The starting design is an antibody Fv modeled against a DUF7683 domain-containing protein from Streptomyces, with its heavy and light chains sitting on neighboring patches of the target. Structures and outcomes alike are computed, and no effect on binding has been measured in an experiment.

Target sequence: MRIVVARYEKDADSPDSVTDLSTVDVNAVSAMLGVPAAELTDVYPLEKPHRSELQRLTGVGLDLDHYEYFLEVLAD

Starting design: VH: QVQLVQSGAEVKKPGSSVKVSCKASGGSFRLYAISWVRQAPGQGLEWMGGIIPFFGIINYAQKFQGRVTITADESTSTAYMELSSLRSEDTAVYYCARALRRLSSQFGIWGQGTMVTVSS VL: DIQMTQSPSTLSASVGDRVTITCRASRDINMFLAWYQQKPGKAPKLLIYLADDLESGVPSRFSGSGSGTEFTLTISSLQPDDFATYYCQQNGIGTPPTFGGGTKVEIK

Modelled complex:
């Protein structure tokens, strides 16, 4: 299981930053998103309710005035 | 800025189908949800379904499952909603709306609405 | 499905009044709630997203609050342009969006 945070400029078709979170505790990600760990298989938007916990877990800050962020769960 | 322009008003007979178009301009089309929301005269807003063109993700409200078909054409930046087996209670204004943020349904941009009248 | 219960259904107020509209979700939607304004013959207009974020170009007399299941839209000093119908709408992850029944704000 590989987890990344992808950052997009508004209206952009591709991310301008991708942060690998492969060392993060999956159970903590599950709790932050409110998605059971066994169901973490998709792409999840990161919004202001997630800001505090995401910063704590990963050090990634959310600049939601300028960017959109997604937590992406990848095979492998 | 993103704008949504819908096809014109329609008058339909019961049992027929209607297909409404929604053309987007001025921004990314394929990564944002386009939803269809209807409003019967004097009534509230009712979400019918939506599509995220890039992901091919289509969701329908349970009430309309089996009668509504939502599609998109990325080459023309146009979404379509087709409602079949029309009844008089389907008389409504049909709006398309684009999500403000990806993978969400906060409708920041709305089309002008398309009046569909179903009369015998 | 998440039901959105909006109250009151109709509200009479005067220019300058503080107006409060409430919206209750049938289960926890975190902060995934939007508020819309609609005038007769027009498309809805987004006012507030994520419970308390003001959309660009919306006057600062509009504010939103709440999380979980209970939410409030407040107009601090009602203006003539604010007589309209207001809708809440949930957009929780993994649920179909649903709207409240609307609140019509009328001149007293």
């Amino acid at each position: 299981m590989r987890i990344v945070v992808a950052r997009y400029e508004k209206d952009a078709d591709s991310p301008d930053s991708v942060t690998d979170l492969s060392t993060v505790d999956v159970n903590a990600v599950s709790a932050m998103l409110g998605v059971p760990a066994a169901e973490l298989t998709d792409v999840y938007p990161l919004e202001k309710p997630h800001r505090s916990e995401l910063q704590r877990l990963t050090g990634v800050g959310l600049d939601l005035d300028h960017y959109e962020y997604f937590l992406e769960v990848l095979a492998d | 800025q993103v704008q949504l322009v819908q096809s014109g008003a329609e008058v339909k007979k019961p049992g027929s189908s209607v297909k409404v178009s929604c053309k987007a301009s001025g921004g990314s089309f394929r990564l944002y949800a386009i939803s269809w929301v209807r409003q019967a005269p004097g009534q509230g807003l009712e979400w019918m379904g939506g599509i995220i063109p890039f992901f091919g993700i289509i969701n329908y409200a349970q009430k309309f499952q089996g009668r509504v078909t939502i599609t998109a054409d990325e080459s023309t930046s146009t979404a379509y909603m087709e409602l079949s087996s029309l009844r008089s209670e389907d008389t409504a204004v049909y709006y398309c709306a684009r999500a403000l943020r990806r993978l969400s349904s906060q409708f920041g941009i709305w089309g002008q609405g398309t009046m569909v009248t179903v009369s015998s | 499905d998440i039901q959105m219960t909006q109250s009151p259904s109709t509200l009479s107020a005067s220019v300058g009044d503080r107006v409060t509209i409430t919206c209750r979700a049938s289960r926890d939607i975190n902060m995934f709630l939007a508020w819309y304004q609609q005038k007769p013959g027009k498309a809805p207009k987004l006012l507030i997203y994520l419970a308390d974020d003001l959309e660009s170009g919306v006057p600062s007399r509009f504010s939103g609050s709440g999380s979980g299941t209970e939410f409030t839209l407040t107009i601090s000093s009602l203006q003539p342009d604010d007589f309209a119908t207001y809708y809440c709408q949930q957009n929780g992850i993994g649920t179909p969006p649903t709207f409240g029944g609307g609140t019509k704000v009328e001149i007293k």

Numbering runs sequentially along each chain. Binder residues carry the prefix H: or L:, and target residues have none.

CDR-H1 lies along the target's acidic loop at D11 and D13. CDR-H3 reaches the strand residues Y8, V43, P45, E68 and F70, and its arginines H:R101 and H:R102 pair with E47 and E68, respectively. The light chain meets E47 and the helical residues K48 and P49. Each design is made from, and compared with, the best one so far, called the template.

The first design carries L:F32I in CDR-L1, where the phenylalanine rests against E47 and P49. Upon this replacement, the complex is predicted to form far less readily. The variant has no dependable placement on the target, so its contacts cannot be read. Isoleucine is hydrophobic too, but probably cannot stand in for a flat ring against proline. The template is unchanged.

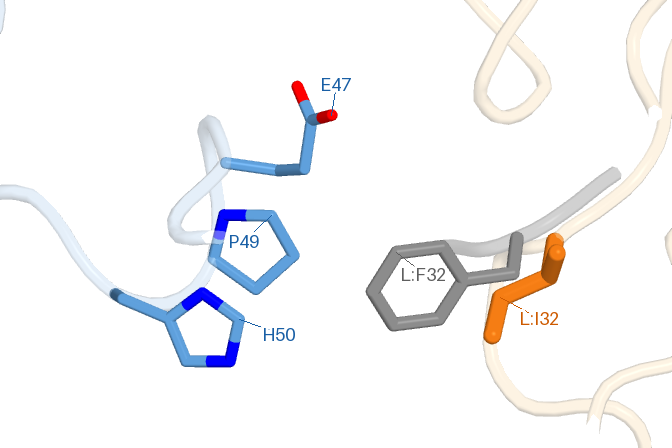
L:F32I beside E47, P49 and H50, with the old side chain in gray, the new one in orange and target residues in blue. These views use one predicted model apiece and draw its polar contacts as dashes; the text follows the consensus of the predictions, so the two can differ.

H:R101L alters a CDR-H3 arginine that lies against E47 and forms a salt bridge with it, but also sits near the like charge of K10. Modeling suggests that the replacement greatly loosens binding. No reliable binding position emerges. The salt bridge is likely worth more than any relief from repulsion by K10, and the arginine stays.

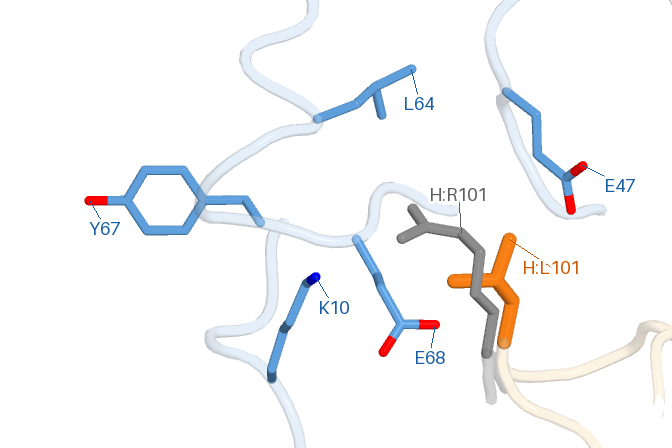
H:R101L with target residues K10, E47, L64, Y67 and E68.

H:F54I exchanges a CDR-H2 phenylalanine that has no consistent contact with the target. The predicted interaction benefits. The isoleucine makes no lasting contact either, but H:Y32 gains a hydrogen bond to D11. The smaller side chain may let neighboring loops settle differently, although the contacts do not establish this. This design becomes the template.

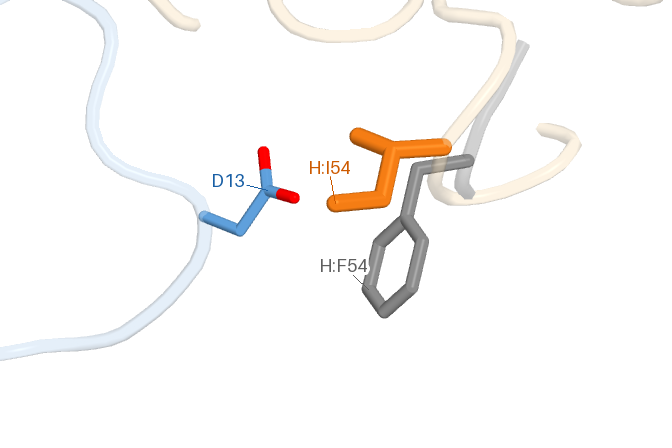
H:F54I near target residue D13.

H:Y32V replaces the CDR-H1 tyrosine that now hydrogen bonds to both D11 and E68. With this change, the complex is expected to form less readily, and its arrangement becomes uncertain. Valine has neither the reach nor the hydroxyl to engage those carboxylates, which plausibly explains the loss. The tyrosine is retained.

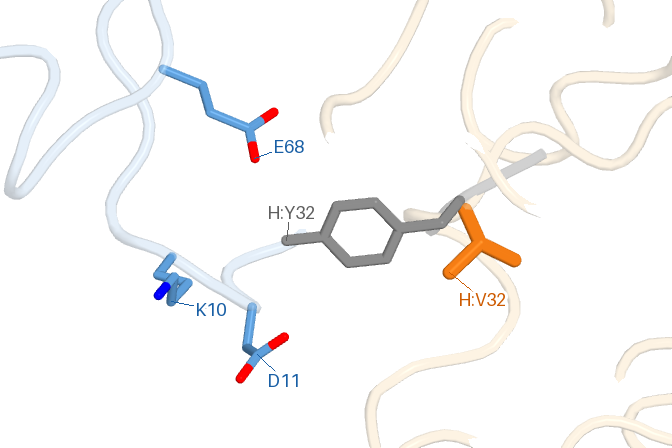
H:Y32V with target residues K10, D11 and E68.

L:F32N returns to the CDR-L1 phenylalanine, which in the present template touches H50 as well as E47 and P49. The calculation suggests that binding loosens greatly. Again the variant cannot be placed with confidence. A small polar amide seems no better a substitute for the ring than a branched hydrocarbon, and it is discarded.

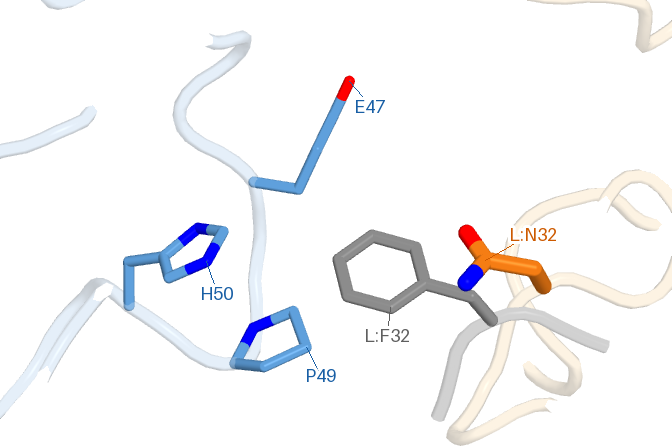
L:F32N beside target residues E47, P49 and H50.

H:L31M changes a CDR-H1 leucine that lies against D11 and D13. The modeled interaction suffers. Methionine keeps D13 and reaches Y8 but leaves D11, which gains a salt bridge from H:R98. These new contacts do not bring a net gain, perhaps because the flexible methionine fits the loop less snugly. The template keeps its leucine.

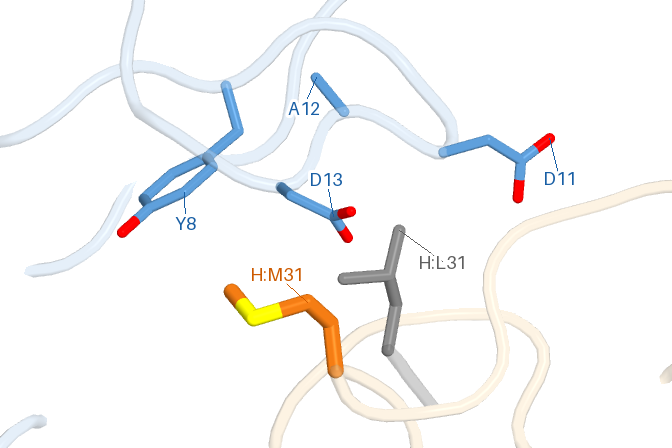
H:L31M with target residues Y8, D11, A12 and D13.

H:S104V replaces a CDR-H3 serine that makes no regular contact with the target. Upon this replacement, the complex is predicted to form far more readily. The valine nestles against P45 and E47. Its methyl groups probably bury the proline ring and the hydrocarbon part of the glutamate, surface that serine leaves unused. This design is the new template.

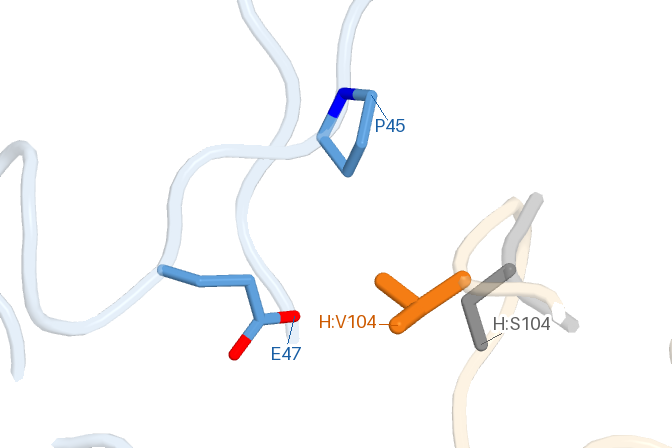
H:S104V beside target residues P45 and E47.

L:N30I alters a CDR-L1 asparagine that touches P49. The model suggests that binding loosens relative to the template. Isoleucine still touches P49, and H:R101 no longer sits close to K10, so the contacts offer no clear explanation. A more hydrophobic neighbor for proline is not automatically a better one, and the asparagine stays.

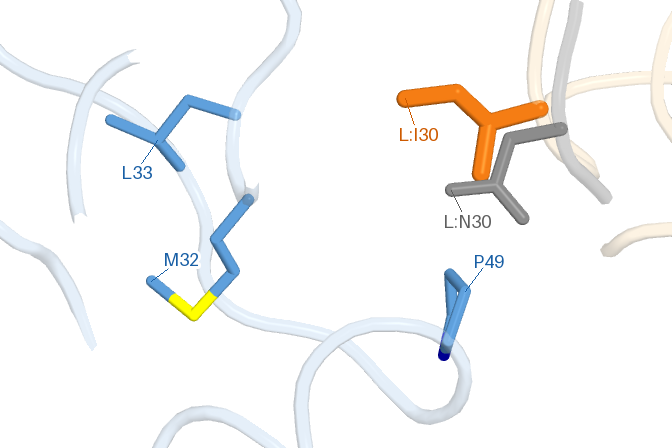
L:N30I with target residues M32, L33 and P49.

The next design combines H:A33P, H:I54F, H:V104P and L:G92L. Of the old residues, H:V104 rests on P45 and E47, H:I54 grazes D13, and the other two make no lasting contact. The predicted interaction suffers greatly.

The restored H:F54 touches Y8 and D13, H:F55 reaches V43 and F70, and H:L103 adds Y44. However, neither proline nor L:L92 engages the target, and the hydrogen bonds from H:Y32 to E68 and from H:R101 to the Y67 backbone disappear. Giving up both earlier gains is a plausible cause, as is stiffening the backbone with prolines, but the effects cannot be separated. None of the four is kept.

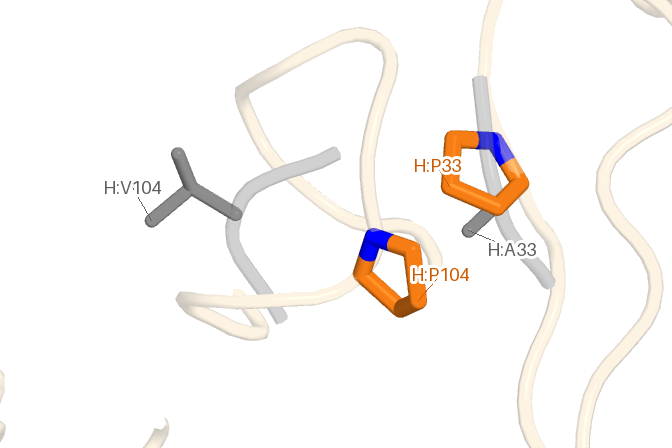
H:V104P and H:A33P, with the old binder laid onto the new pose and no target residue near enough to draw.

Another design joins H:V104L, H:G108D, L:M31E and L:I93L. In the template, H:V104 covers P45 and E47, L:M31 lies against K48 and P49, L:I93 brushes L33, V35 and Y44, and H:G108 has no regular partner. With these replacements, the complex is expected to form far less readily.

H:L104 keeps only P45, L:E31 keeps only P49, and H:D108 finds no partner. L:L93 settles on Y44 and P45, and CDR-H2 gains contacts with D13 and F70. Meanwhile, H:R101 loses its packing against E47 and its bond to Y67, and H:Y32 releases E68. The fit around E47 appears disturbed, though no single replacement can be blamed. The template stands.

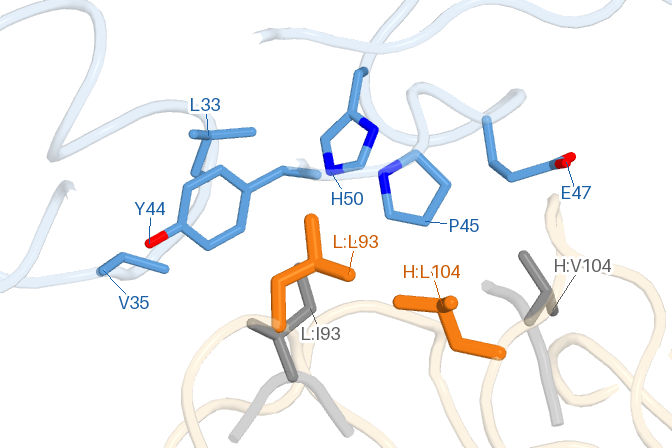
L:I93L and H:V104L with target residues L33, V35, Y44, P45, E47 and H50.

H:I52L, H:G56D and H:I58L in CDR-H2 come together with H:S105A in CDR-H3. None of the old residues contacts the target consistently. The modeled complex suggests that this set tightens binding. The new side chains also stay off the target, but H:I54 now lies against D13, and H:F55 meets Y8 and V43. The group may act indirectly by repositioning CDR-H2, with no member individually creditable. All four enter the template.

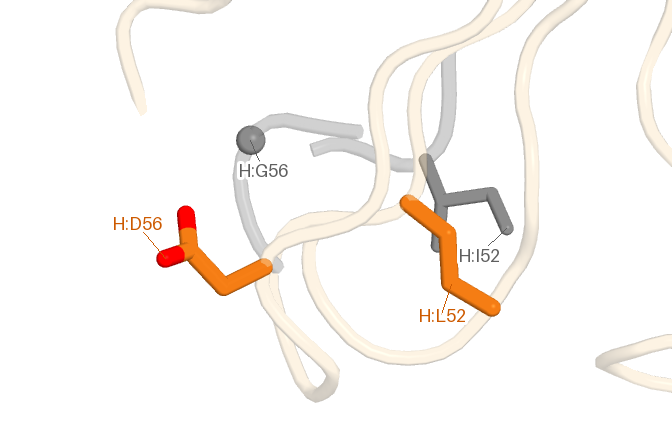
H:I52L and H:G56D, with no target residue near enough to draw.

L:F32Q puts glutamine in place of the ring that covers E47, P49 and H50. The computed interaction suffers greatly. Glutamine only skims P49 and H50, and other contacts lapse: H:L103 with Y44, L:N30 with P49, and L:M31 with K48. Together with the isoleucine and asparagine results, this suggests that the broad aromatic face helps seat the surrounding residues. The phenylalanine remains.

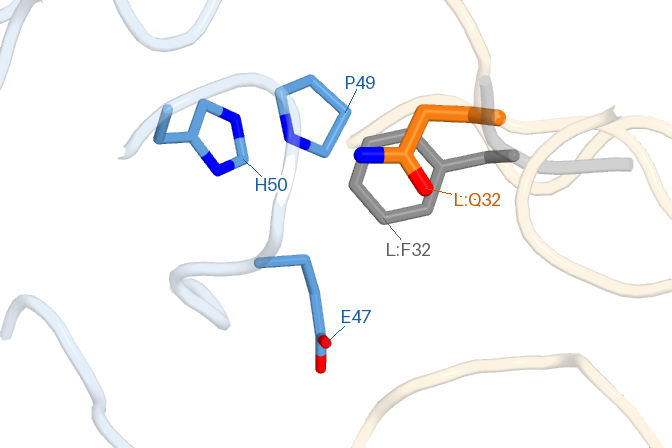
L:F32Q beside target residues E47, P49 and H50.

L:L50K changes a CDR-L2 leucine that leans on E47 and hydrogen bonds to K48 through its backbone. Upon this replacement, the complex is predicted to form far less readily. Lysine makes a salt bridge with E47, and L:I93 gains P45, but the bond to K48 goes. H:R101 also loses its packing against E47 and E68 and its bond to Y67. A second positive charge at E47 probably competes with the arginine already there, and the leucine is retained.

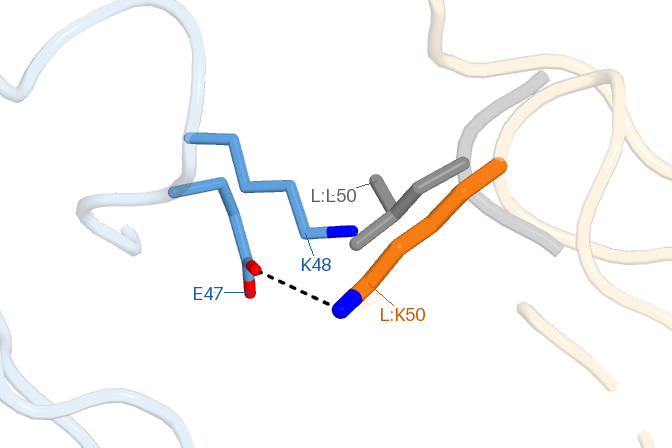
L:L50K with target residues E47 and K48.

L:D52W replaces a CDR-L2 aspartate that forms a salt bridge with K48. Modeling suggests that binding loosens greatly. Tryptophan finds no stable contact, and although L:I93 gains P45, both L:M31 and the backbone of L:L50 let go of K48. The aspartate likely holds the lysine where its neighbors can engage it, so that a bulky neutral ring costs more than one ion pair. The template is unchanged.

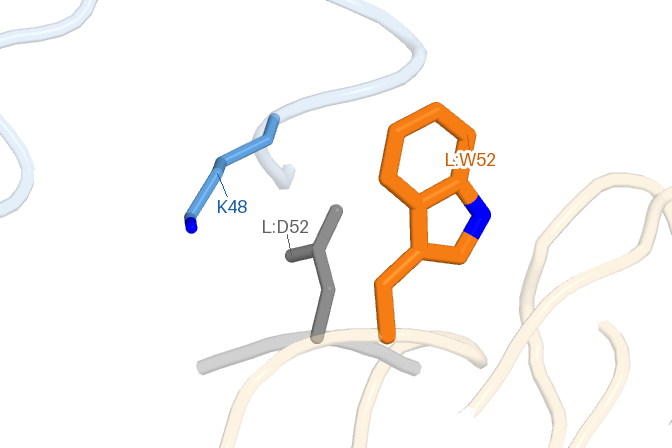
L:D52W near target residue K48.

H:L31A, H:R102H, H:V104D and L:D52A are introduced together. H:L31 covers D11, A12 and D13, H:V104 covers P45 and E47, and L:D52 pairs with K48. H:R102 lies against Y8, E68 and F70, binds E68 through both charge and backbone, and hydrogen bonds to the backbones of E9 and A12.

The predicted interaction suffers greatly, and no trustworthy arrangement of the complex is found. Histidine lacks arginine's reach and dependable charge, an aspartate could repel E47, and the alanines give up packing and a salt bridge. Any of these might contribute, and the set is dropped.

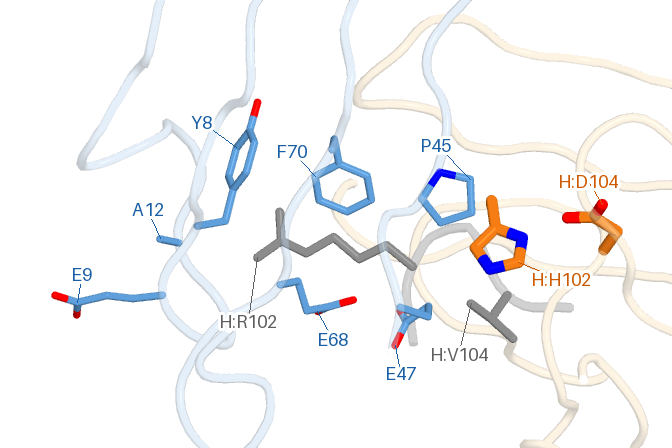
H:R102H and H:V104D, with the variant laid onto the earlier design's pose, among Y8, E9, A12, P45, E47, E68 and F70.

A further design carries H:R30L, H:L31I, H:I54L and L:D53S. In the template, H:R30 and L:D53 form salt bridges with D13 and K48, respectively, H:L31 covers D11 through D13, and H:I54 touches D13. With these replacements, the complex is expected to form far less readily. H:I31 and H:L54 keep their predecessors' partners, but H:L30 loses D13, and L:S53 offers K48 only a hydrogen bond. The two missing salt bridges are the likeliest explanation, although neither is tested alone. The template is retained.

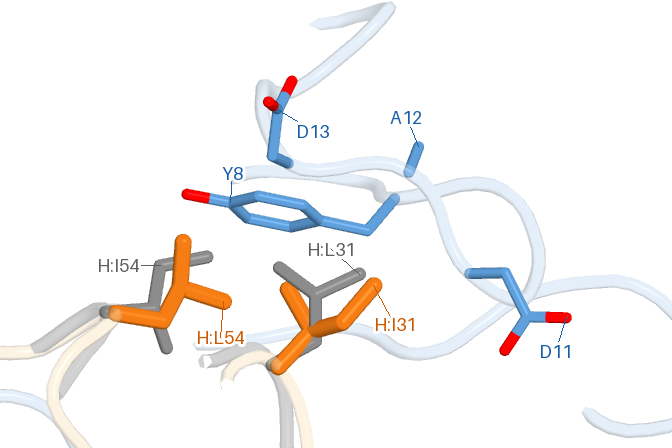
H:L31I and H:I54L with target residues Y8, D11, A12 and D13.

The best design overall therefore carries H:I52L, H:F54I, H:G56D, H:I58L, H:S104V and H:S105A, with the light chain unchanged. Its interface is modeled with confidence, and it is predicted to bind far better than the starting design.

Final design: VH: QVQLVQSGAEVKKPGSSVKVSCKASGGSFRLYAISWVRQAPGQGLEWMGGILPIFDILNYAQKFQGRVTITADESTSTAYMELSSLRSEDTAVYYCARALRRLVAQFGIWGQGTMVTVSS VL: DIQMTQSPSTLSASVGDRVTITCRASRDINMFLAWYQQKPGKAPKLLIYLADDLESGVPSRFSGSGSGTEFTLTISSLQPDDFATYYCQQNGIGTPPTFGGGTKVEIK

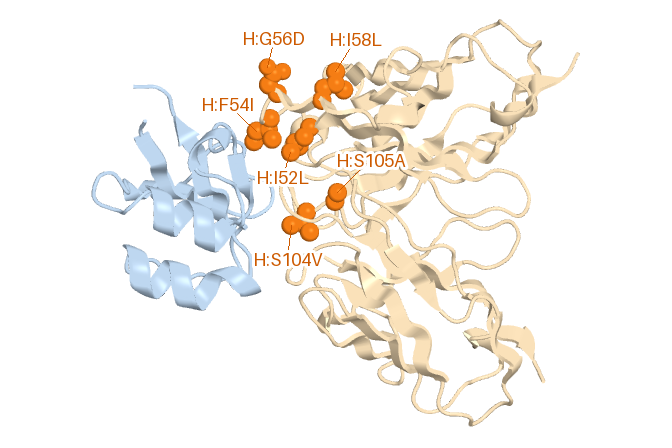
The whole final complex, with the target in pale blue, the binder in pale orange and side chains that differ from the start as orange spheres.

For this target, the predictions favor a CDR-H3 that pairs charge with compact hydrophobic packing. H:R101 engages E47, H:R102 engages E68 and the nearby loop backbone, and H:L103 covers V43 through P45 and F70. A small branched side chain at H:104 fills the space by P45 and E47, where valine gives the largest predicted gain from a single replacement. Along the acidic loop, the favored residues are H:R30, H:L31 and the hydrogen-bonding H:Y32, with isoleucine preferred to phenylalanine at H:54 and H:F55 resting on the adjacent strands.

On the light chain, the predictions favor the aromatic L:F32 against P49 and H50, asparagine at L:30, an uncharged leucine at L:50, and aspartates at L:52 and L:53 for K48. They argue against trading that ring for an aliphatic or amide side chain, giving up established salt bridges, or crowding E47 with another positive charge. A new contact is a poor bargain in these models when it displaces the ones around it.